Target, a DUF5615 domain-containing protein: MRFIVDQPVSRKIARILRDAGHDAVHAAELGLATAADEGILDHASRDDRIIITQDADFGTLLAFSNRQYPSVILFRMTNGDPLVQGEILMSILDTVRPSLDAGAIVVIGDRMVRLRRLPIRKPRK

Starting binder, a nanobody: QVQLQESGGGLVQAGGSLRLSCAASGTINGPYSGGWYRQAPGKERELVAGITPNGILIYADSVKGRFTISRDNAKNTVYLQMNSLKPEDTAVYYCAVRVYRYGRGIEITDYWGQGTQVTVSS

Modelled complex:
Amino acid sequence: MRFIVDQPVSRKIARILRDAGHDAVHAAELGLATAADEGILDHASRDDRIIITQDADFGTLLAFSNRQYPSVILFRMTNGDPLVQGEILMSILDTVRPSLDAGAIVVIGDRMVRLRRLPIRKPRK
Amino acid sequence: QVQLQESGGGLVQAGGSLRLSCAASGTINGPYSGGWYRQAPGKERELVAGITPNGILIYADSVKGRFTISRDNAKNTVYLQMNSLKPEDTAVYYCAVRVYRYGRGIEITDYWGQGTQVTVSS
Repeated sequence: MRFIVDQPVSRKIARILRDAGHDAVHAAELGLATAADEGILDHASRDDRIIITQDADFGTLLAFSNRQYPSVILFRMTNGDPLVQGEILMSILDTVRPSLDAGAIVVIGDRMVRLRRLPIRKPRK
Repeated sequence: QVQLQESGGGLVQAGGSLRLSCAASGTINGPYSGGWYRQAPGKERELVAGITPNGILIYADSVKGRFTISRDNAKNTVYLQMNSLKPEDTAVYYCAVRVYRYGRGIEITDYWGQGTQVTVSS
């Protein structure tokens, strides 16, 4: 799988994913450390990467743009230890992969993981 | 080999409850994940709930708070408790199990049930 790890998330997450055989880059490695969220989202779309972030604003950006891609993995844990984050991520990845491939937001919380299909906007109109 | 048998589907009125069971025939040797998927007519199959080998719970937002996944490892059985059912929950529900074998590398085998119909009348 292909990932971009947003600046607030530890570089260790990208390393854990690479060690597991994934194509993962950290935003700082691409000169995107200070990029606006839209810049990260556009890069991820062009390069077919799943965004890993702690910034809930990516969900809002995807909702406003009515996008199916890129998929997002959002850490919403009180424990910020990147080794704990990485362990949980690696344990769920196989289960959520089909949804991530189809377009989804996966939220990793303290009690459970939540999954929402993209696009988020309701097709009422 | 492993075969999955779903049970517990049927017709229920809105607000009602059902409990789906997914029992593995044969022996599962090693860690496994369990999952429930659903497919309504004309829609794509979607993950409803999952449980990882180490017990992490995953829920679609559409069922969070109403559905509970659980597993009995002694019986190699995965359950889905469905409460406060709505007509939009009407679908064929499929059990899936992913078994992990560790050796020189990680070997992964996926098993699927045949599906069980759940119909929620208004």

The site combines a helical patch (target I88, S91, I92, D94, T95 and V96) with a strand (target M112 to R117) and the loop residue before it, target R111. Numbering runs sequentially along each chain and follows no antibody scheme. Residues belong to the binder unless marked as the target's. All structures and outcomes here are computed predictions, and none has been checked by experiment.

## N29->S

Problem: N29, in CDR1, makes no lasting contact with the target. Should I prioritize N29->S when choosing which binders to make?

Solution: There is no particular reason to, as predicted binding is about the same. Serine also stays clear of the target, which probably explains why. The starting sequence remains the working design.

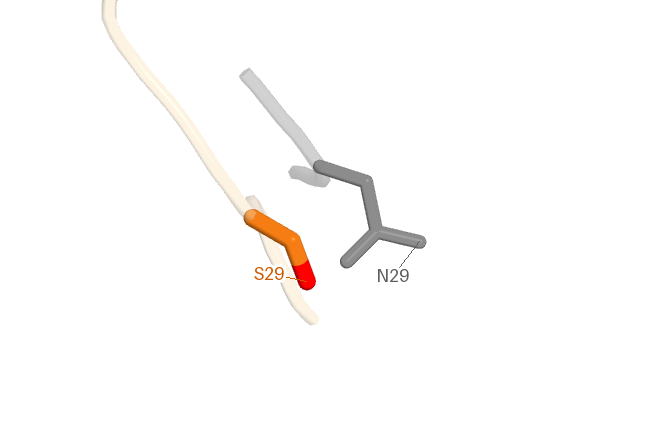
N29->S, with the old side chain gray and the new one orange; target residues, blue in close-ups, are too distant to appear here. Throughout, dashed lines are the polar contacts of just the one model drawn; only those that persist from model to model count as bonds in the text.

## N54->L

Problem: N54, in CDR2, grazes target S91. How does N54->L alter the interaction?

Solution: The predicted interaction is greatly diminished. Leucine grazes the same serine, so the contacts explain little, though asparagine may suit the loop's turn or its polar neighbour better.

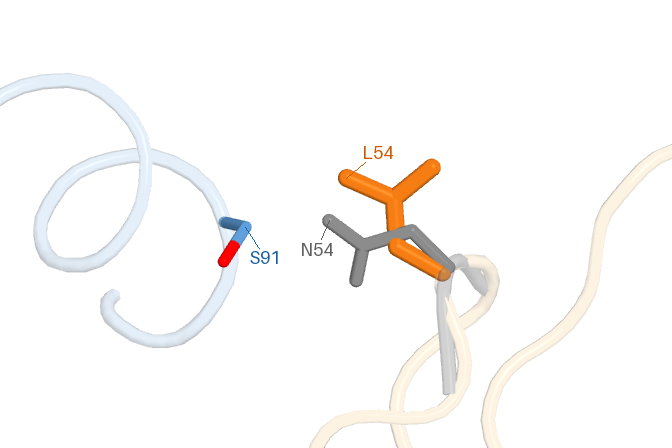
N54->L beside target S91.

## N54->H + I58->V + R98->Y

Problem: N54 brushes target S91, R98 in CDR3 brushes target D94, and I58 in CDR2 nestles among target I92, T95, V96 and V113. How does N54->H + I58->V + R98->Y affect the thermodynamic favourability of binding?

Solution: It is predicted to go down sharply. The variant cannot be placed reliably on the target, and the loss cannot be assigned to any one mutation.

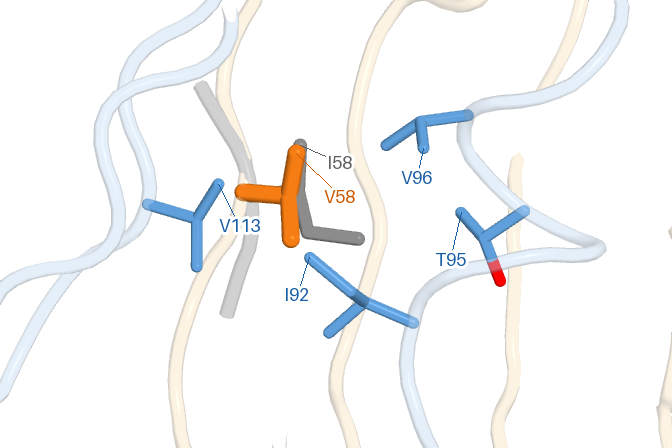
I58->V with target I92, T95, V96 and V113.

## Y59->I

Problem: Y59, in CDR2, rests against target M112 and forms backbone hydrogen bonds with target V113 and L115. Would the Y59->I variant outcompete the working design?

Solution: Plausibly not; they look evenly matched in the prediction. Isoleucine keeps both bonds and leans on target R114 instead, suggesting that the aromatic ring is dispensable. Y59 stays.

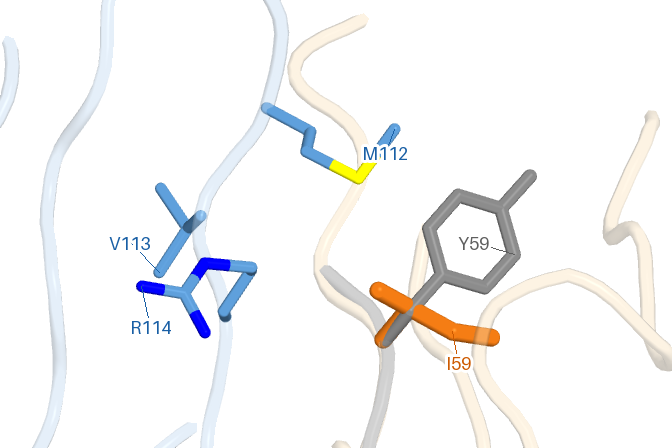
Y59->I with target M112, V113 and R114.

## Y59->D

Problem: Y59 pairs with the target strand and touches target M112. Is Y59->D a gain, a loss or neutral for binding?

Solution: A large predicted loss, with no dependable bound arrangement. Aspartate is short, charged and a poor strand former, so it may undermine the pairing.

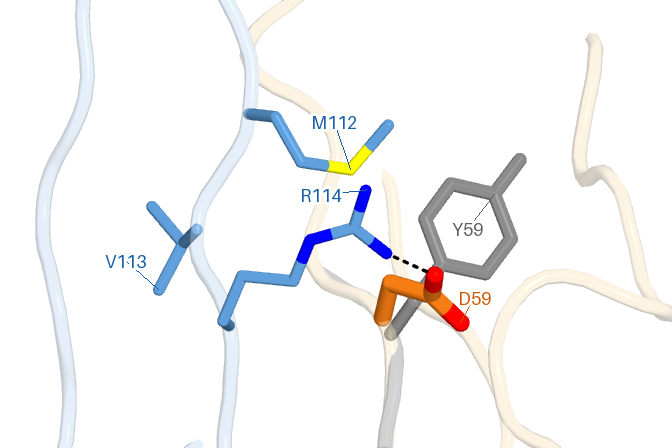
Y59->D with target M112, V113 and R114.

## I56->M

Problem: I56, in CDR2, lies against target I88 and I92. Does I56->M deserve priority?

Solution: No, predicted binding falls steeply. Methionine keeps both contacts and also reaches target R111, M112 and V113. That reach may not make up for losing a rigid, branched side chain.

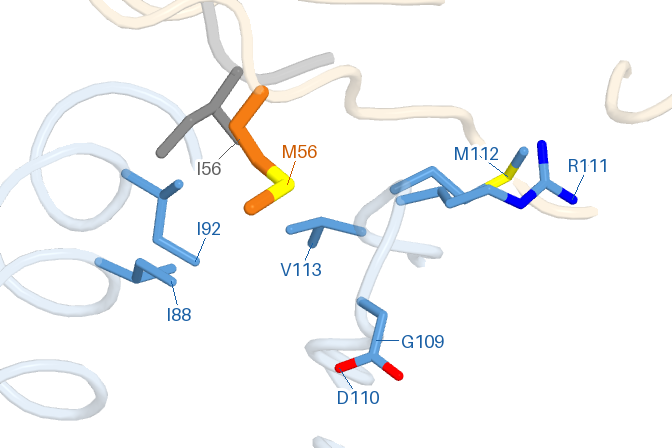
I56->M with target I88, I92 and G109 to V113.

## T52->V

Problem: T52, in CDR2, touches target I92. What does T52->V do to the interaction?

Solution: The modelled interaction is enhanced, and this variant becomes the working design. Valine still touches target I92, while N54 gains a hydrogen bond to target S91. Replacing a hydroxyl with a methyl probably suits the nonpolar neighbour while preserving shape.

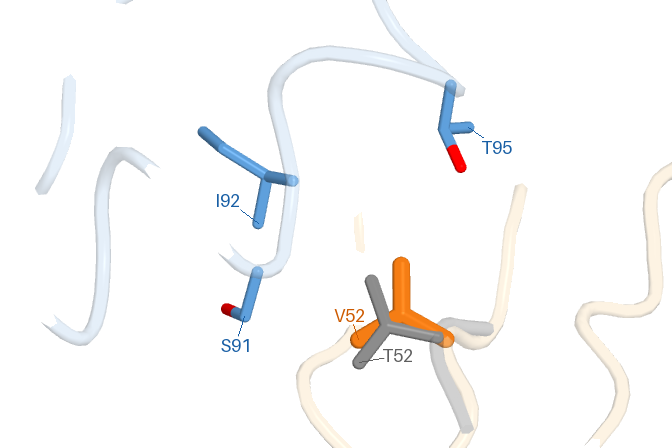
T52->V with target S91, I92 and T95.

## V52->L + L57->W + Y59->E

Problem: V52 meets target I92, while L57 and Y59 pair with the target strand, Y59 also touching target M112. How does binding favourability respond to V52->L + L57->W + Y59->E, all in CDR2?

Solution: Computed favourability goes far down. L52 retains its contact, W57 adds a backbone bond to target R111 and lies against target R111 and M112, and E59 forms a salt bridge with target R114. However, I56 and I58 lose target I92, and I58 loses target V96. The strand contacts may come at the helix's expense.

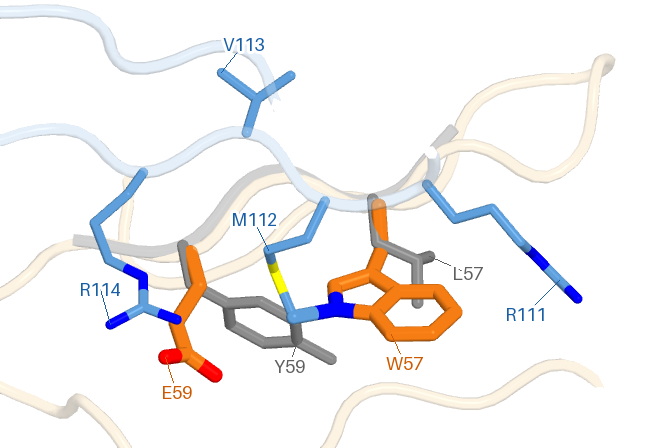
L57->W + Y59->E with target R111 to R114.

## I58->V

Problem: I58 sits among target I92, T95, V96 and V113. Would a variant with I58->V alone outcompete the working design?

Solution: No, it is expected to lose. Valine, one carbon smaller, reaches only target V113 and probably leaves the space between helix and strand underfilled.

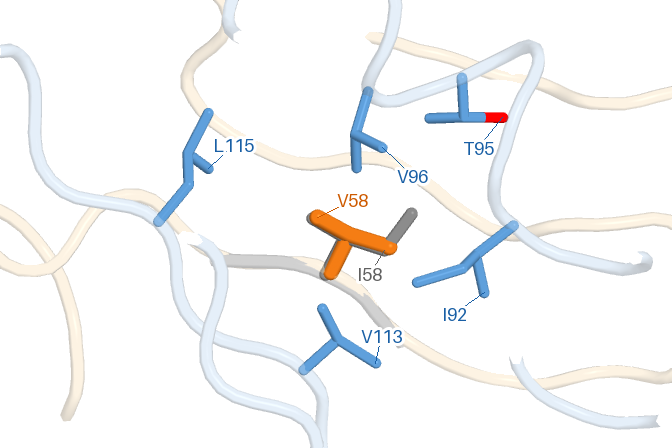
I58->V with target I92, T95, V96, V113 and L115.

## Y59->D alongside V52

Problem: Y59 still touches target M112 and bonds to the target strand. With V52 present, is Y59->D a gain, a loss or neutral?

Solution: Again a large predicted loss. Aspartate keeps those contacts and adds a salt bridge to target R114, but K64 parts from that arginine and I56 from target I92. The bridge may not repay the cost of stripping water from a charge.

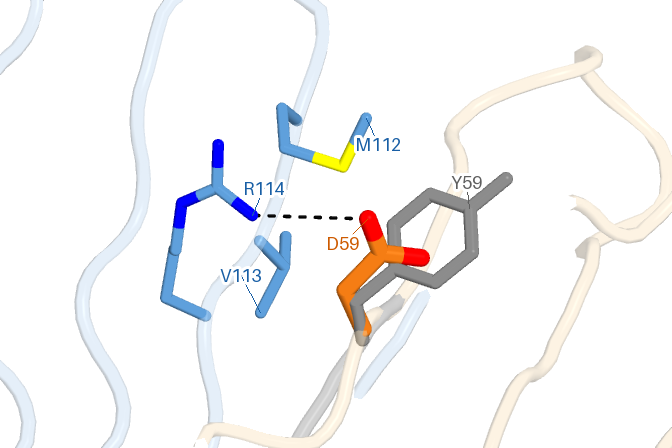
Y59->D beside target M112, V113 and R114.

## N54->F

Problem: N54 now hydrogen-bonds to target S91. Should I prioritize N54->F?

Solution: No, deprioritize it; predicted binding drops heavily, and no trustworthy complex emerges. The phenylalanine side chain cannot form that bond. Together with the leucine result, this suggests that bulky nonpolar groups fit poorly here.

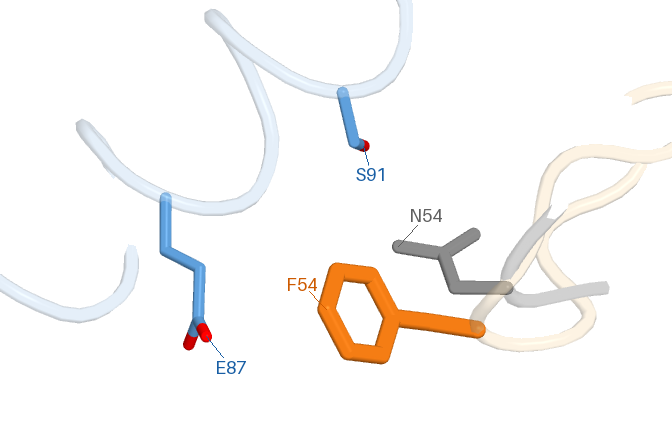
N54->F with target E87 and S91.

## S33->Y

Problem: S33, in CDR1, only just reaches target T95. How does S33->Y change the interaction?

Solution: It leaves predicted binding essentially unaltered and is not kept. Tyrosine settles against target T95, L57 gains a backbone bond to target R111, and I58 reaches target L115. These gains may be cancelled by lost links from I56, D61 and R98 to target I92, R114 and D94, respectively.

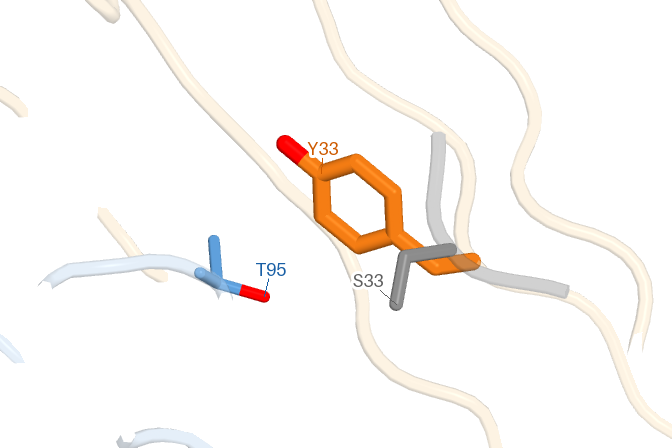
S33->Y beside target T95.

## S33->H

Problem: S33 skims target T95. How does S33->H affect the favourability of binding?

Solution: It goes down markedly in the prediction. Histidine hydrogen-bonds to target T95, and I56 loses target I92. The tyrosine variant tolerates that same loss, so the contacts do not explain the drop.

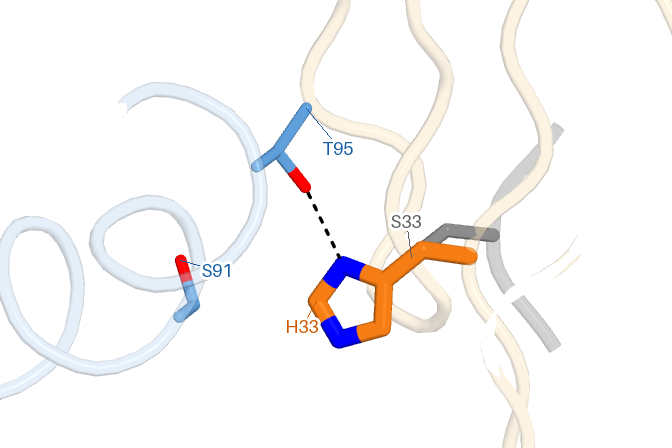
S33->H with target S91 and T95.

## E107->P

Problem: E107, in CDR3, has no consistent partner on the target. Would the E107->P variant outcompete the working design?

Solution: Yes, it is predicted to, and the mutation is carried forward. Proline makes only glancing contact with target D94. Removing a negative charge near that aspartate, or stiffening the loop, could account for the gain.

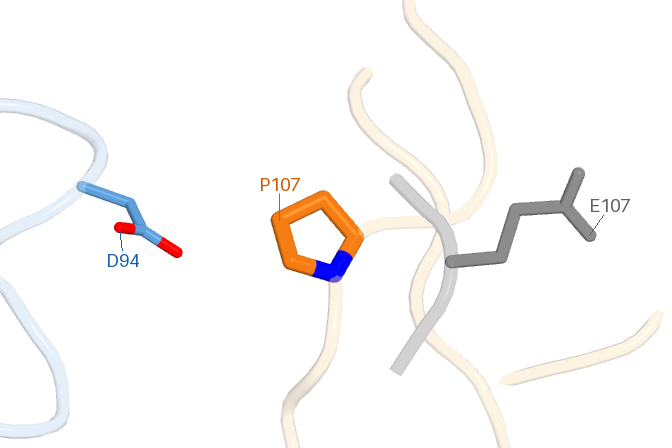
E107->P beside target D94.

## G105->N

Problem: G105, in CDR3, lightly touches target D94. Is G105->N a gain, a loss or neutral?

Solution: Neutral for predicted binding, so glycine stays. Asparagine hydrogen-bonds to the backbone of target M90, perhaps merely replacing a bond to water.

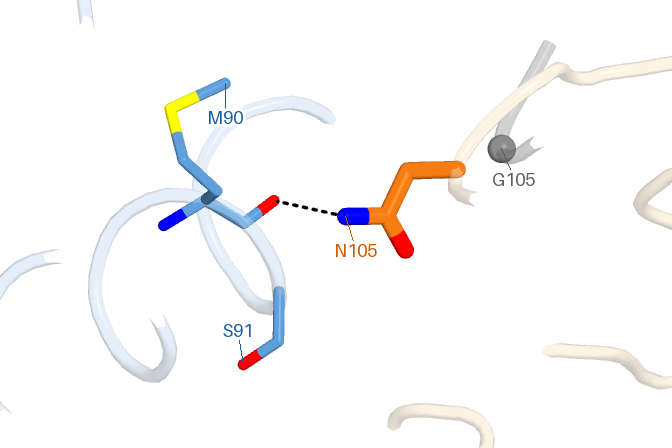
G105->N with target M90 and S91.

## S33->F + L57->M + Y59->I

Problem: S33 grazes target T95, L57 pairs with target V113, and Y59 pairs with target V113 and L115 while touching target M112. Should I prioritize S33->F + L57->M + Y59->I?

Solution: Yes, predicted binding rises, and all three enter the working design. F33 rests on target T95, M57 adds contact with target M112 and a backbone bond to target R111, and I59 preserves tyrosine's contacts. R98 loses a hydrogen bond to the backbone of target D94. Broader nonpolar contact and longer strand pairing probably help, but no single mutation can take the credit.

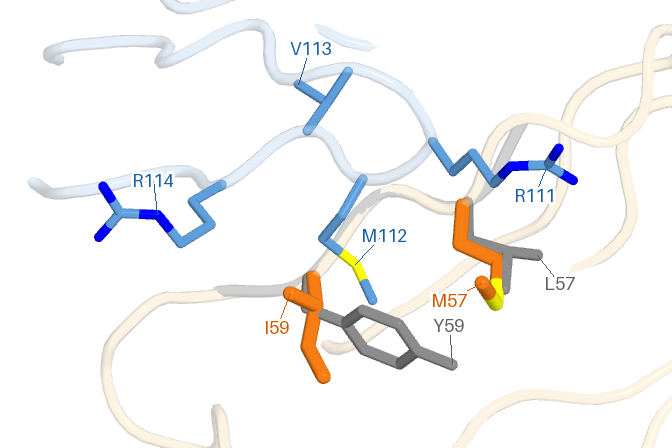
L57->M + Y59->I with target R111 to R114.

## F33->L + R98->H + R104->S

Problem: F33 lies on target T95. In CDR3, R98 forms a salt bridge with target D94, and R104 has no stable partner on the target. How does F33->L + R98->H + R104->S alter the interaction?

Solution: The predicted interaction is strongly diminished. L33 still meets target T95, but H98 and S104 merely brush target T95 and M90, respectively. V52, N54 and M57 lose their links to target I92, S91 and M112, despite some new contacts elsewhere. The missing salt bridge may contribute, though its effect is not isolated.

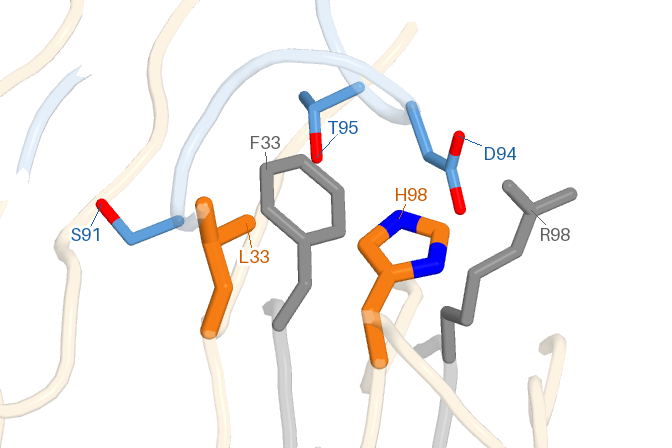
F33->L + R98->H with target S91, D94 and T95.

## What this target wants

The best design carries S33->F + T52->V + L57->M + Y59->I + E107->P and is predicted to bind far better than the start: QVQLQESGGGLVQAGGSLRLSCAASGTINGPYFGGWYRQAPGKERELVAGIVPNGIMIIADSVKGRFTISRDNAKNTVYLQMNSLKPEDTAVYYCAVRVYRYGRGIPITDYWGQGTQVTVSS

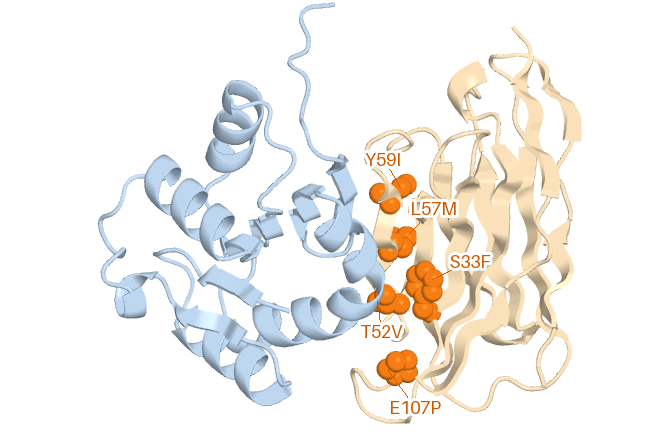
The final complex, with the target pale blue, the binder pale orange and the mutated side chains as orange spheres.

The predictions favor a CDR2 that pairs with the target strand through positions 57 and 59 while covering the helix with branched nonpolar side chains: V52 on target I92, I56 on target I88, and I58 between helix and strand. Position 59 accepts tyrosine or isoleucine, and F33 and M57 are supported only in combination with I59.

Polar contacts surround this core. N54 bonds to target S91, R98 and Y100 engage target D94, and framework D61 forms salt bridges with target R114 and R116, although no variant tests D61 or Y100. Proline is preferred to glutamate at 107.

The predictions argue against bulky nonpolar residues at 54, methionine at 56, shortening I58, aspartate at 59 and histidine at 33. Across these variants, an extra hydrogen bond or salt bridge is not enough in itself to improve predicted binding.